# Nanobody design against Alternaria tubulin-specific chaperone A

The starting design is a nanobody (VHH) of 120 residues, modelled against a helical face of tubulin-specific chaperone A from Alternaria. All structures and binding effects here are computed, not measured. Numbering runs sequentially along each chain, not by an antibody scheme.

Target sequence: MAYKERCKQLKRIIYRKKKNIDAKHRDFDKLQDKIVTAEKVKPVDSATIDKLTKELVELHAYIEGMLGIHNFFVKEYQTLIAEKSESVKANLFNEMGAVISEAEGVDSDDGDSQDENDQAV

Starting nanobody: QVQLQESGGGLVQAGGSLRLSCAASGSTHIIIDFGWYRQAPGKQRELVAHSRRFGSPEYADSVKGRFTISRDNAKNTVYLQMNSLKPEDTAVYYCNAERLGRRPEILSYWGQGTQVTVSS

The two are predicted to dock like this:
Amino acid sequence: MAYKERCKQLKRIIYRKKKNIDAKHRDFDKLQDKIVTAEKVKPVDSATIDKLTKELVELHAYIEGMLGIHNFFVKEYQTLIAEKSESVKANLFNEMGAVISEAEGVDSDDGDSQDENDQAV
Amino acid sequence: QVQLQESGGGLVQAGGSLRLSCAASGSTHIIIDFGWYRQAPGKQRELVAHSRRFGSPEYADSVKGRFTISRDNAKNTVYLQMNSLKPEDTAVYYCNAERLGRRPEILSYWGQGTQVTVSS
């Protein structure tokens, strides 16, 4: 898979997973509010509170799994751009040698326009 | 935003009993687990008893059969019934509470401790 296409793919995956995690964080907040509200109702319905609390535990574990997957792709992306930075340095070194010894035409610093995907974290 | 306040410590003769209480206050949150820990001078803090919201309580071997953890969810309070106390039980006893955070994390809260002294 070409470098530019892989970068676009990883960024899309990371973005989509972040949006899904944000949605689950909102679900967590709503469920927590639901439990707090249920605790105020008298007489206390322990069965309902236990059911909702088990759902919160399950959602917490689900979010943990989603974060694990998201963070895997973030690390894949960070590795990919780090390899490109090293490859760009290597290409720049070789291009400097080639320009000096062979031709006055600039071969290509094509990587620079492709490196606009590099962003501050 | 959960604060824990221990009470019920004091001086007791060997063979006696004490009941520790820990009341949780602050933001109303579901506490998943409560725990009692103790620390004697010159020793590391050790788990004494652990109350899971879902599952059986857990005890350190040194206190099994003598100590009982229980909780009252309506009062947001955990208890430690300590029977057949020994001088070796002398320590500061700390209450611990754990809840789930959204990120996800386990959020842990500690009390300031209550002294238990068992004289021989």

In CDR1, Ile30 rests on the target's Ile35 and Glu39. In CDR2, Arg53 and Phe54 meet target Thr53, with Phe54 also reaching Asp50 and Lys54. CDR3 gathers around target His60: Leu100 and Pro104 pack against it, while the Gly101 and Glu105 backbones hydrogen-bond to it. Binder Arg102 lies along target His25 and Phe28 and forms a salt bridge with Asp29.

## Gly101Ile

The binder bearing Gly101Ile is predicted to underperform the current lead, here the starting design. The backbone hydrogen bond to target His60 survives, so the contacts leave the loss unexplained. Glycine may allow a CDR3 conformation that branched isoleucine resists.

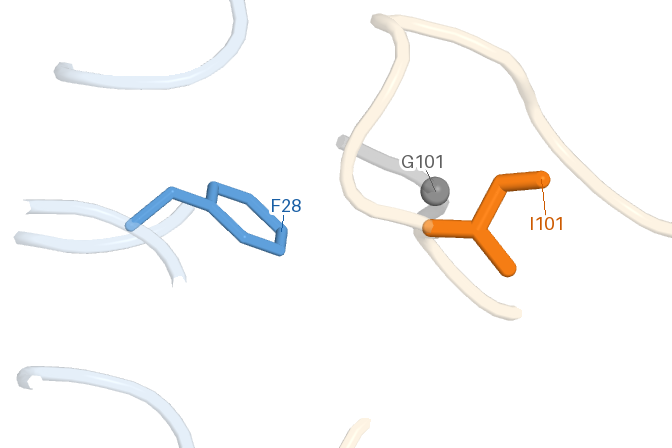
Gly101Ile near target Phe28, with the old side chain in gray, the new one in orange and target residues in blue. Throughout, dashed lines are the polar contacts of just the one model drawn; the text counts only contacts that most of the models share.

## Arg99Lys and Glu105Gly

Predicted binding by the Arg99Lys/Glu105Gly mutant resembles that of the current lead, which stays. Lysine, like arginine, only grazes target Gln32, and glycine keeps position 105's backbone bond to target His60, which needs no side chain. The pose shifts, and binder Pro104 leaves target Leu67.

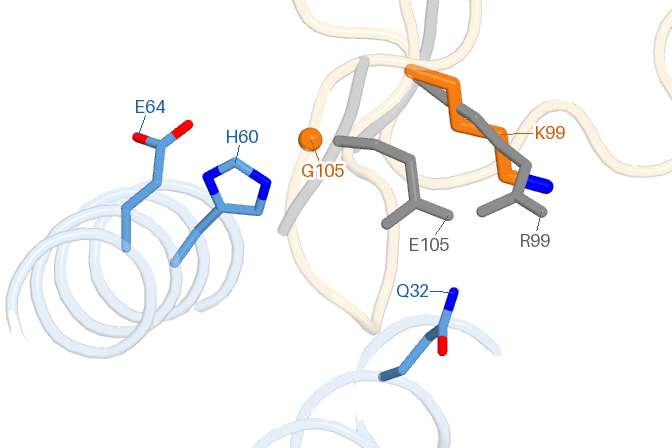
Glu105Gly and Arg99Lys with target Gln32, His60 and Glu64.

## Arg53Phe

Modelling of Arg53Phe indicates that it hurts binding severely. Arginine packs on target Thr53, whereas the mutant has no reliable pose. A flexible, positive side chain probably suits this spot near the target's acidic Asp50 better than a rigid, uncharged ring.

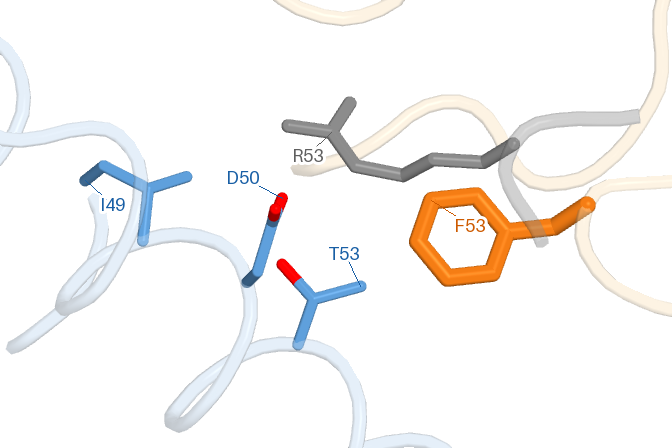
Arg53Phe with target Ile49, Asp50 and Thr53.

## Ile30Lys

For Ile30Lys, the prediction is a major setback. Isoleucine lies against target Ile35 and Glu39, but with lysine the binder cannot be placed with confidence. Although lysine could in principle pair with Glu39, a long, charged side chain may be hard to accommodate beside hydrophobic Ile35.

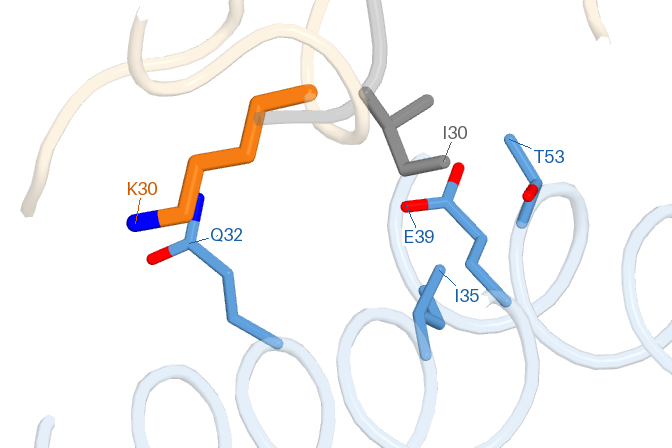
Ile30Lys, laid onto the earlier design's pose, with target Gln32, Ile35, Glu39 and Thr53.

## His29Ala and Leu107Ile

The His29Ala/Leu107Ile mutant is expected to gain affinity, and it becomes the current lead. Histidine only brushes target Gln32, whereas alanine packs on target Glu39 and hydrogen-bonds to it through the backbone. Binder Thr28 also bonds to Glu39 and binder Arg99 to Gln32, though Pro104 loses target Leu67.

The smaller residue plausibly lets CDR1 settle closer. Neither residue at binder position 107 makes lasting contact, but the two changes are not tested apart.

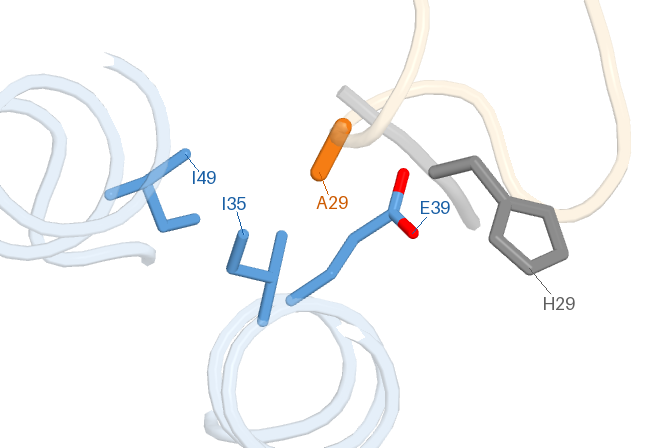
His29Ala, with the old binder laid onto the new pose, beside target Ile35, Glu39 and Ile49.

## Gly101Ile alongside Ala29 and Ile107

Carrying Gly101Ile, the binder is predicted to fall far short of the current lead. The bond to target His60 again persists, and binder Pro104 even regains target Leu67. The contacts offer no explanation, but a loss in two backgrounds suggests that the loop needs glycine's small size or backbone freedom.

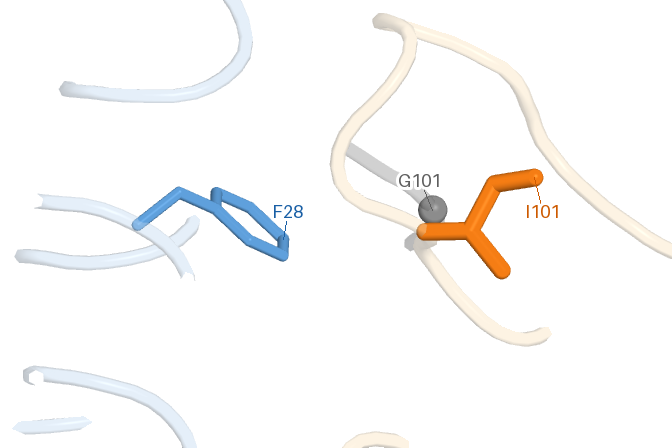
Gly101Ile beside target Phe28.

## Leu100Phe and Arg103Ile

Computed binding by the Leu100Phe/Arg103Ile mutant trails the current lead by a wide margin. Phenylalanine keeps leucine's contacts with target Phe28, Val57 and His60 and adds Leu56. Arginine scarcely meets the target, while isoleucine spreads across its His25, Phe28, His60, Ile63, Glu64 and Leu67.

However, binder Gly101 and Arg102 lose their backbone bonds to His60 and His25, and Arg102 leaves Phe28. The added hydrophobic packing appears to displace the loop, though either change could be responsible.

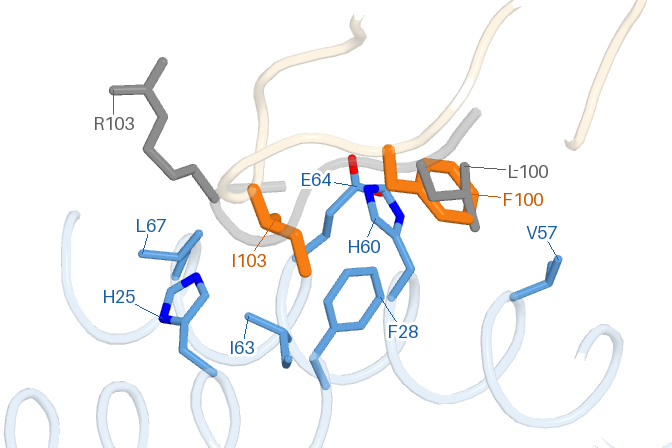
Leu100Phe and Arg103Ile with target His25, Phe28, Val57, His60, Ile63, Glu64 and Leu67.

## Thr28Ile and Leu100His

Evaluated together, Thr28Ile and Leu100His are predicted to hurt binding badly. Lacking a hydroxyl, isoleucine keeps only the backbone bond of threonine's two links to target Glu39. Histidine touches the same target residues as leucine, but its polar ring may suit Phe28 and Val57 less well. Binder Gly101 loses its bond to His60 and Arg102 leaves Phe28, while Ala29 gains a backbone bond to target Thr53.

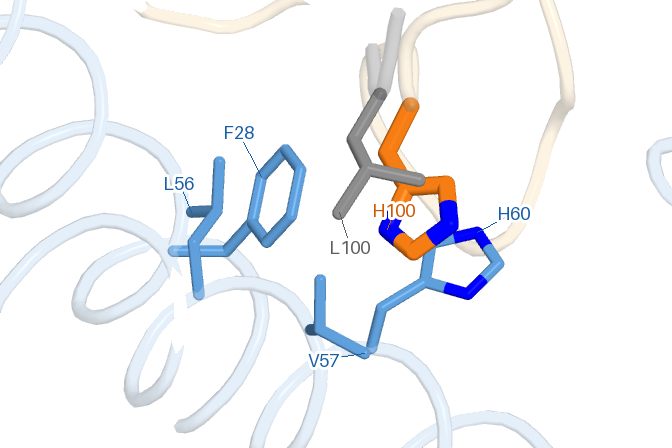
Leu100His, with the old binder laid onto the new pose, beside target Phe28, Leu56, Val57 and His60.

## Ile30Gly

Ile30Gly is a predicted improvement and joins the current lead. Isoleucine's packing on target Ile35 disappears, and glycine merely skims target Leu56. Binder Ala29 moves from Glu39 to pack on Ile35 and form a backbone bond with Gln32. Binder Thr28 gives up its backbone bond to Glu39, and framework Ala74 reaches target Val44. Removing the side chain seems to let CDR1 reseat, with alanine taking over the hydrophobic contact.

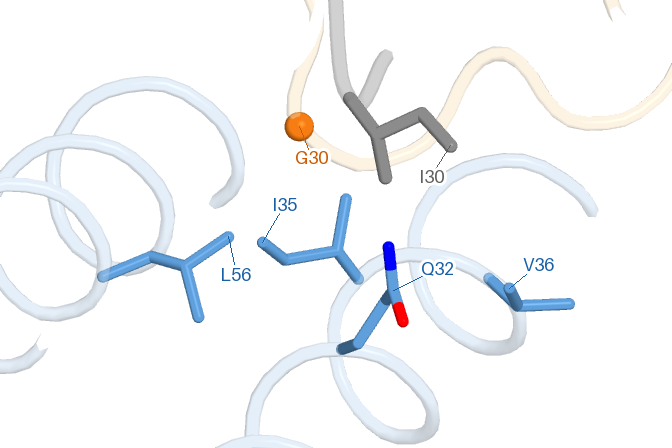
Ile30Gly with target Gln32, Ile35, Val36 and Leu56.

## Ile32Ala and Leu100Ala

The Ile32Ala/Leu100Ala mutant is expected to lose affinity and is set aside. Binder position 32 makes only marginal contact either way. Ala100 retains target Phe28 and His60 but cannot reach Leu56 and Val57, probably leaving that patch underfilled. Binder Ala29 returns from Gln32 to Glu39, Ala74 leaves Val44, and a backbone bond to His60 passes from Gly101 to Pro104.

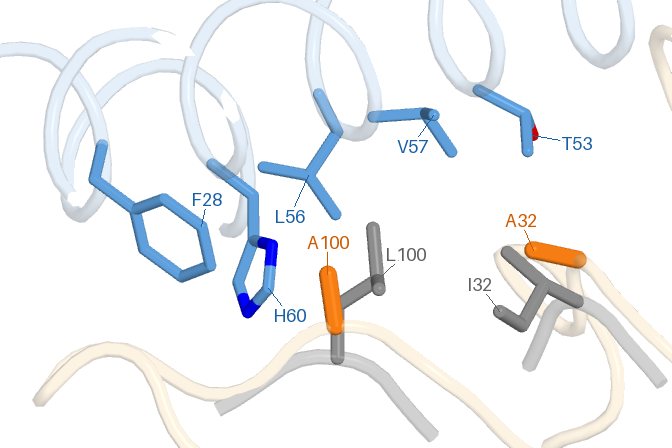
Leu100Ala and Ile32Ala with target Phe28, Thr53, Leu56, Val57 and His60.

## Ala29Gly

The binder bearing Ala29Gly underperforms the current lead in the model. Its backbone still bonds to target Gln32, but the packing on target Ile35 goes with the methyl group. That small hydrophobic contact appears to matter, and two adjacent glycines may also loosen CDR1.

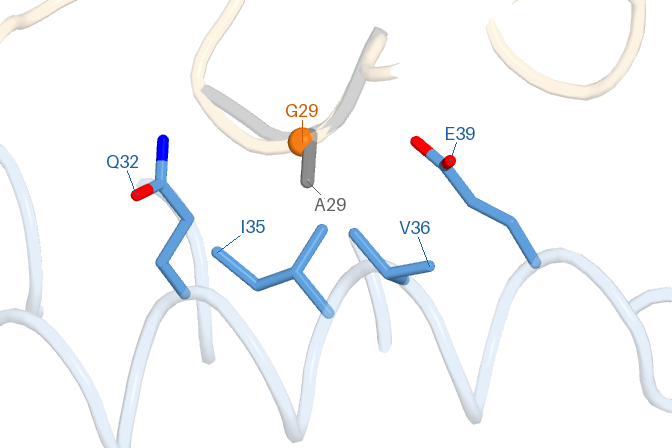
Ala29Gly with target Gln32, Ile35, Val36 and Glu39.

## Pro104Thr

Predicted binding by the Pro104Thr mutant lags far behind the current lead. Threonine keeps target His60 and Ile63, trades Glu64 for Phe28 and adds a backbone bond to His60. Other polar links appear, including a salt bridge from binder Arg102 to target Asp33. Yet binder Ala29 loses Gln32 and Ile35, and Ala74 loses Val44. Proline's rigid ring may hold CDR3 in a shape that lets the rest of the binder seat.

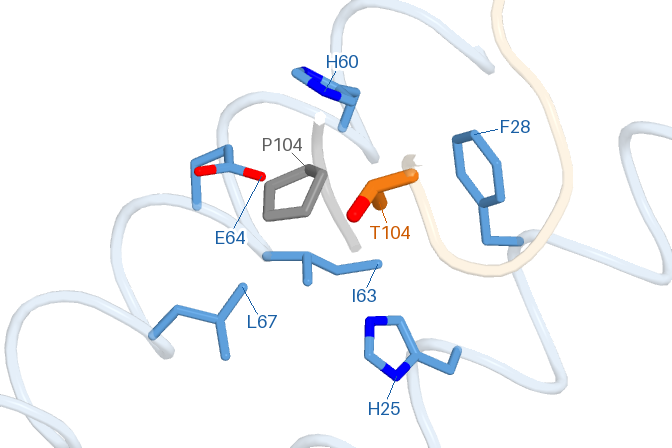
Pro104Thr with target His25, Phe28, His60, Ile63, Glu64 and Leu67.

## Thr28Val and Arg103Ser

In the calculation, Thr28Val with Arg103Ser neither helps nor hurts binding, so the current lead stands. Valine cannot form threonine's hydrogen bond to target Glu39. Unlike the loosely engaged arginine, serine hydrogen-bonds with target His25 and the backbone of His60 and Glu64, and packs on His60 and Ile63. Binder Arg102 meanwhile loses its His25 bond and its packing on Phe28 and Asp29, so gains and losses may cancel.

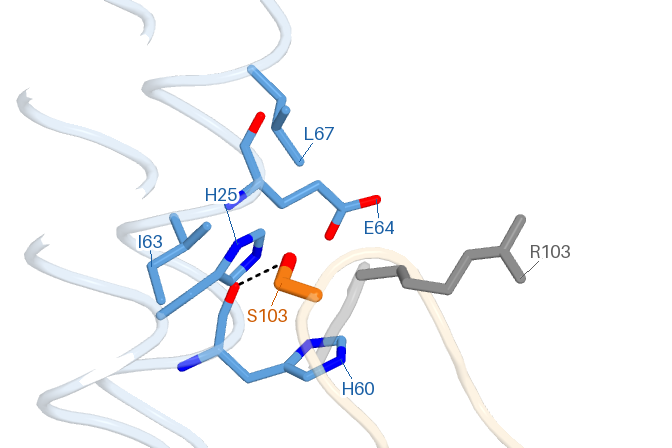
Arg103Ser with target His25, His60, Ile63, Glu64 and Leu67.

## Thr28Val and Leu100Ala

Thr28Val with Leu100Ala amounts to a large predicted setback. Valine again drops the bond to target Glu39, and of leucine's partners, target Phe28, Leu56, Val57 and His60, alanine keeps only His60. Binder Ala29 loses its bond to Gln32, and Phe54 leaves Val57. Since Thr28Val is tolerated alongside Arg103Ser, the missing leucine is the likelier cause, though it is never changed alone.

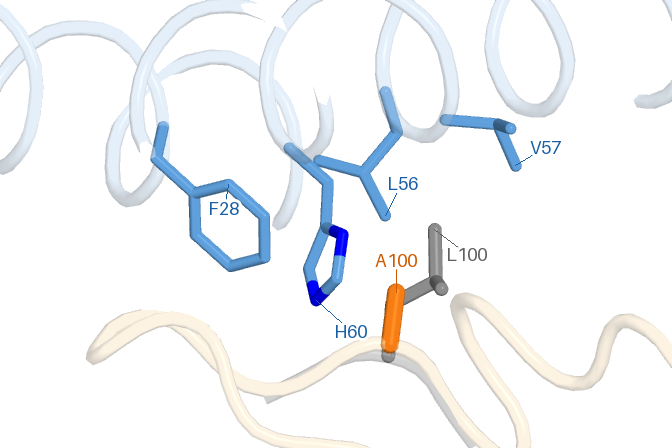
Leu100Ala with target Phe28, Leu56, Val57 and His60.

## Pro104Lys

The Pro104Lys mutant is expected to lose much of the current lead's affinity. Lysine gives up proline's packing on target His60 and Ile63, keeping Glu64 and adding Leu67 and a backbone bond to His60. The pose shifts, with lysine forming a salt bridge to the target's Glu104 and binder Arg103 engaging target Glu102. As with threonine, new polar contacts seem not to make up for the lost ring.

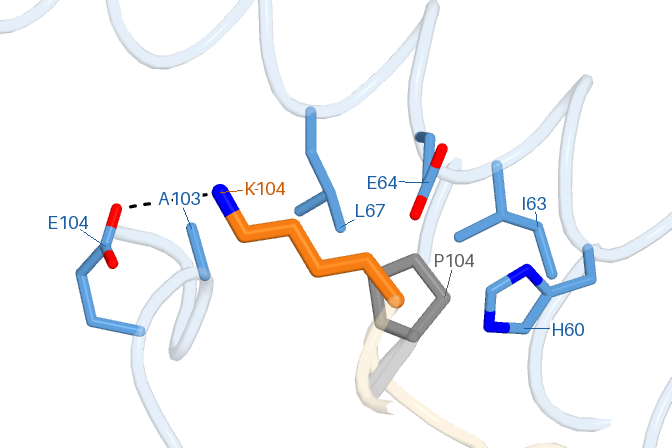
Pro104Lys with target His60, Ile63, Glu64, Leu67, Ala103 and Glu104.

## The final design and what the target favors

The best design carries His29Ala, Ile30Gly and Leu107Ile. It is predicted to bind far better than the start, with a confidently modelled interface.

Final nanobody: QVQLQESGGGLVQAGGSLRLSCAASGSTAGIIDFGWYRQAPGKQRELVAHSRRFGSPEYADSVKGRFTISRDNAKNTVYLQMNSLKPEDTAVYYCNAERLGRRPEIISYWGQGTQVTVSS

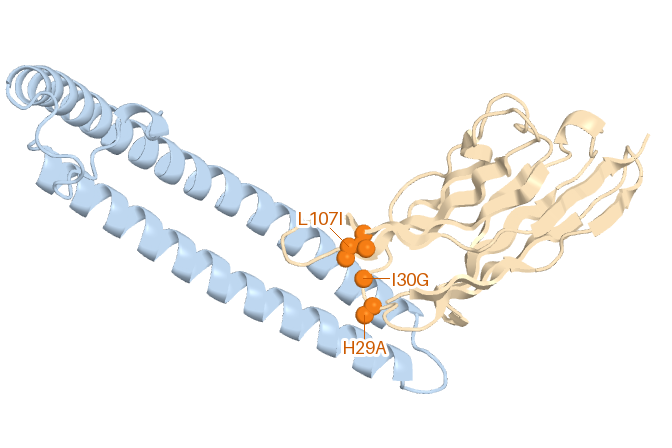
The final complex, with the target in pale blue, the binder in pale orange and side chains that differ from the start as orange spheres.

The predictions favor small residues in CDR1: alanine at 29 to cover target Ile35, and glycine at 30 to make room. In CDR2 they favor Arg53, which in the final model forms a salt bridge with target Asp50, beside Phe54 on target Thr53, Lys54 and Val57.

In CDR3, they favor a medium aliphatic side chain at 100 for target Phe28, Leu56, Val57 and His60, although the evidence comes from paired changes. Gly101 and Pro104 appear to shape the loop around His60, while Arg102, never varied, pairs with target Asp29. Binder positions 28, 99, 103 and 105 tolerate certain paired changes.

The models argue against lysine at 30, phenylalanine at 53, isoleucine at 101, and losing the methyl at 29, the leucine at 100 or the proline at 104. Extra contacts tend not to pay when they disturb the way the loops already sit.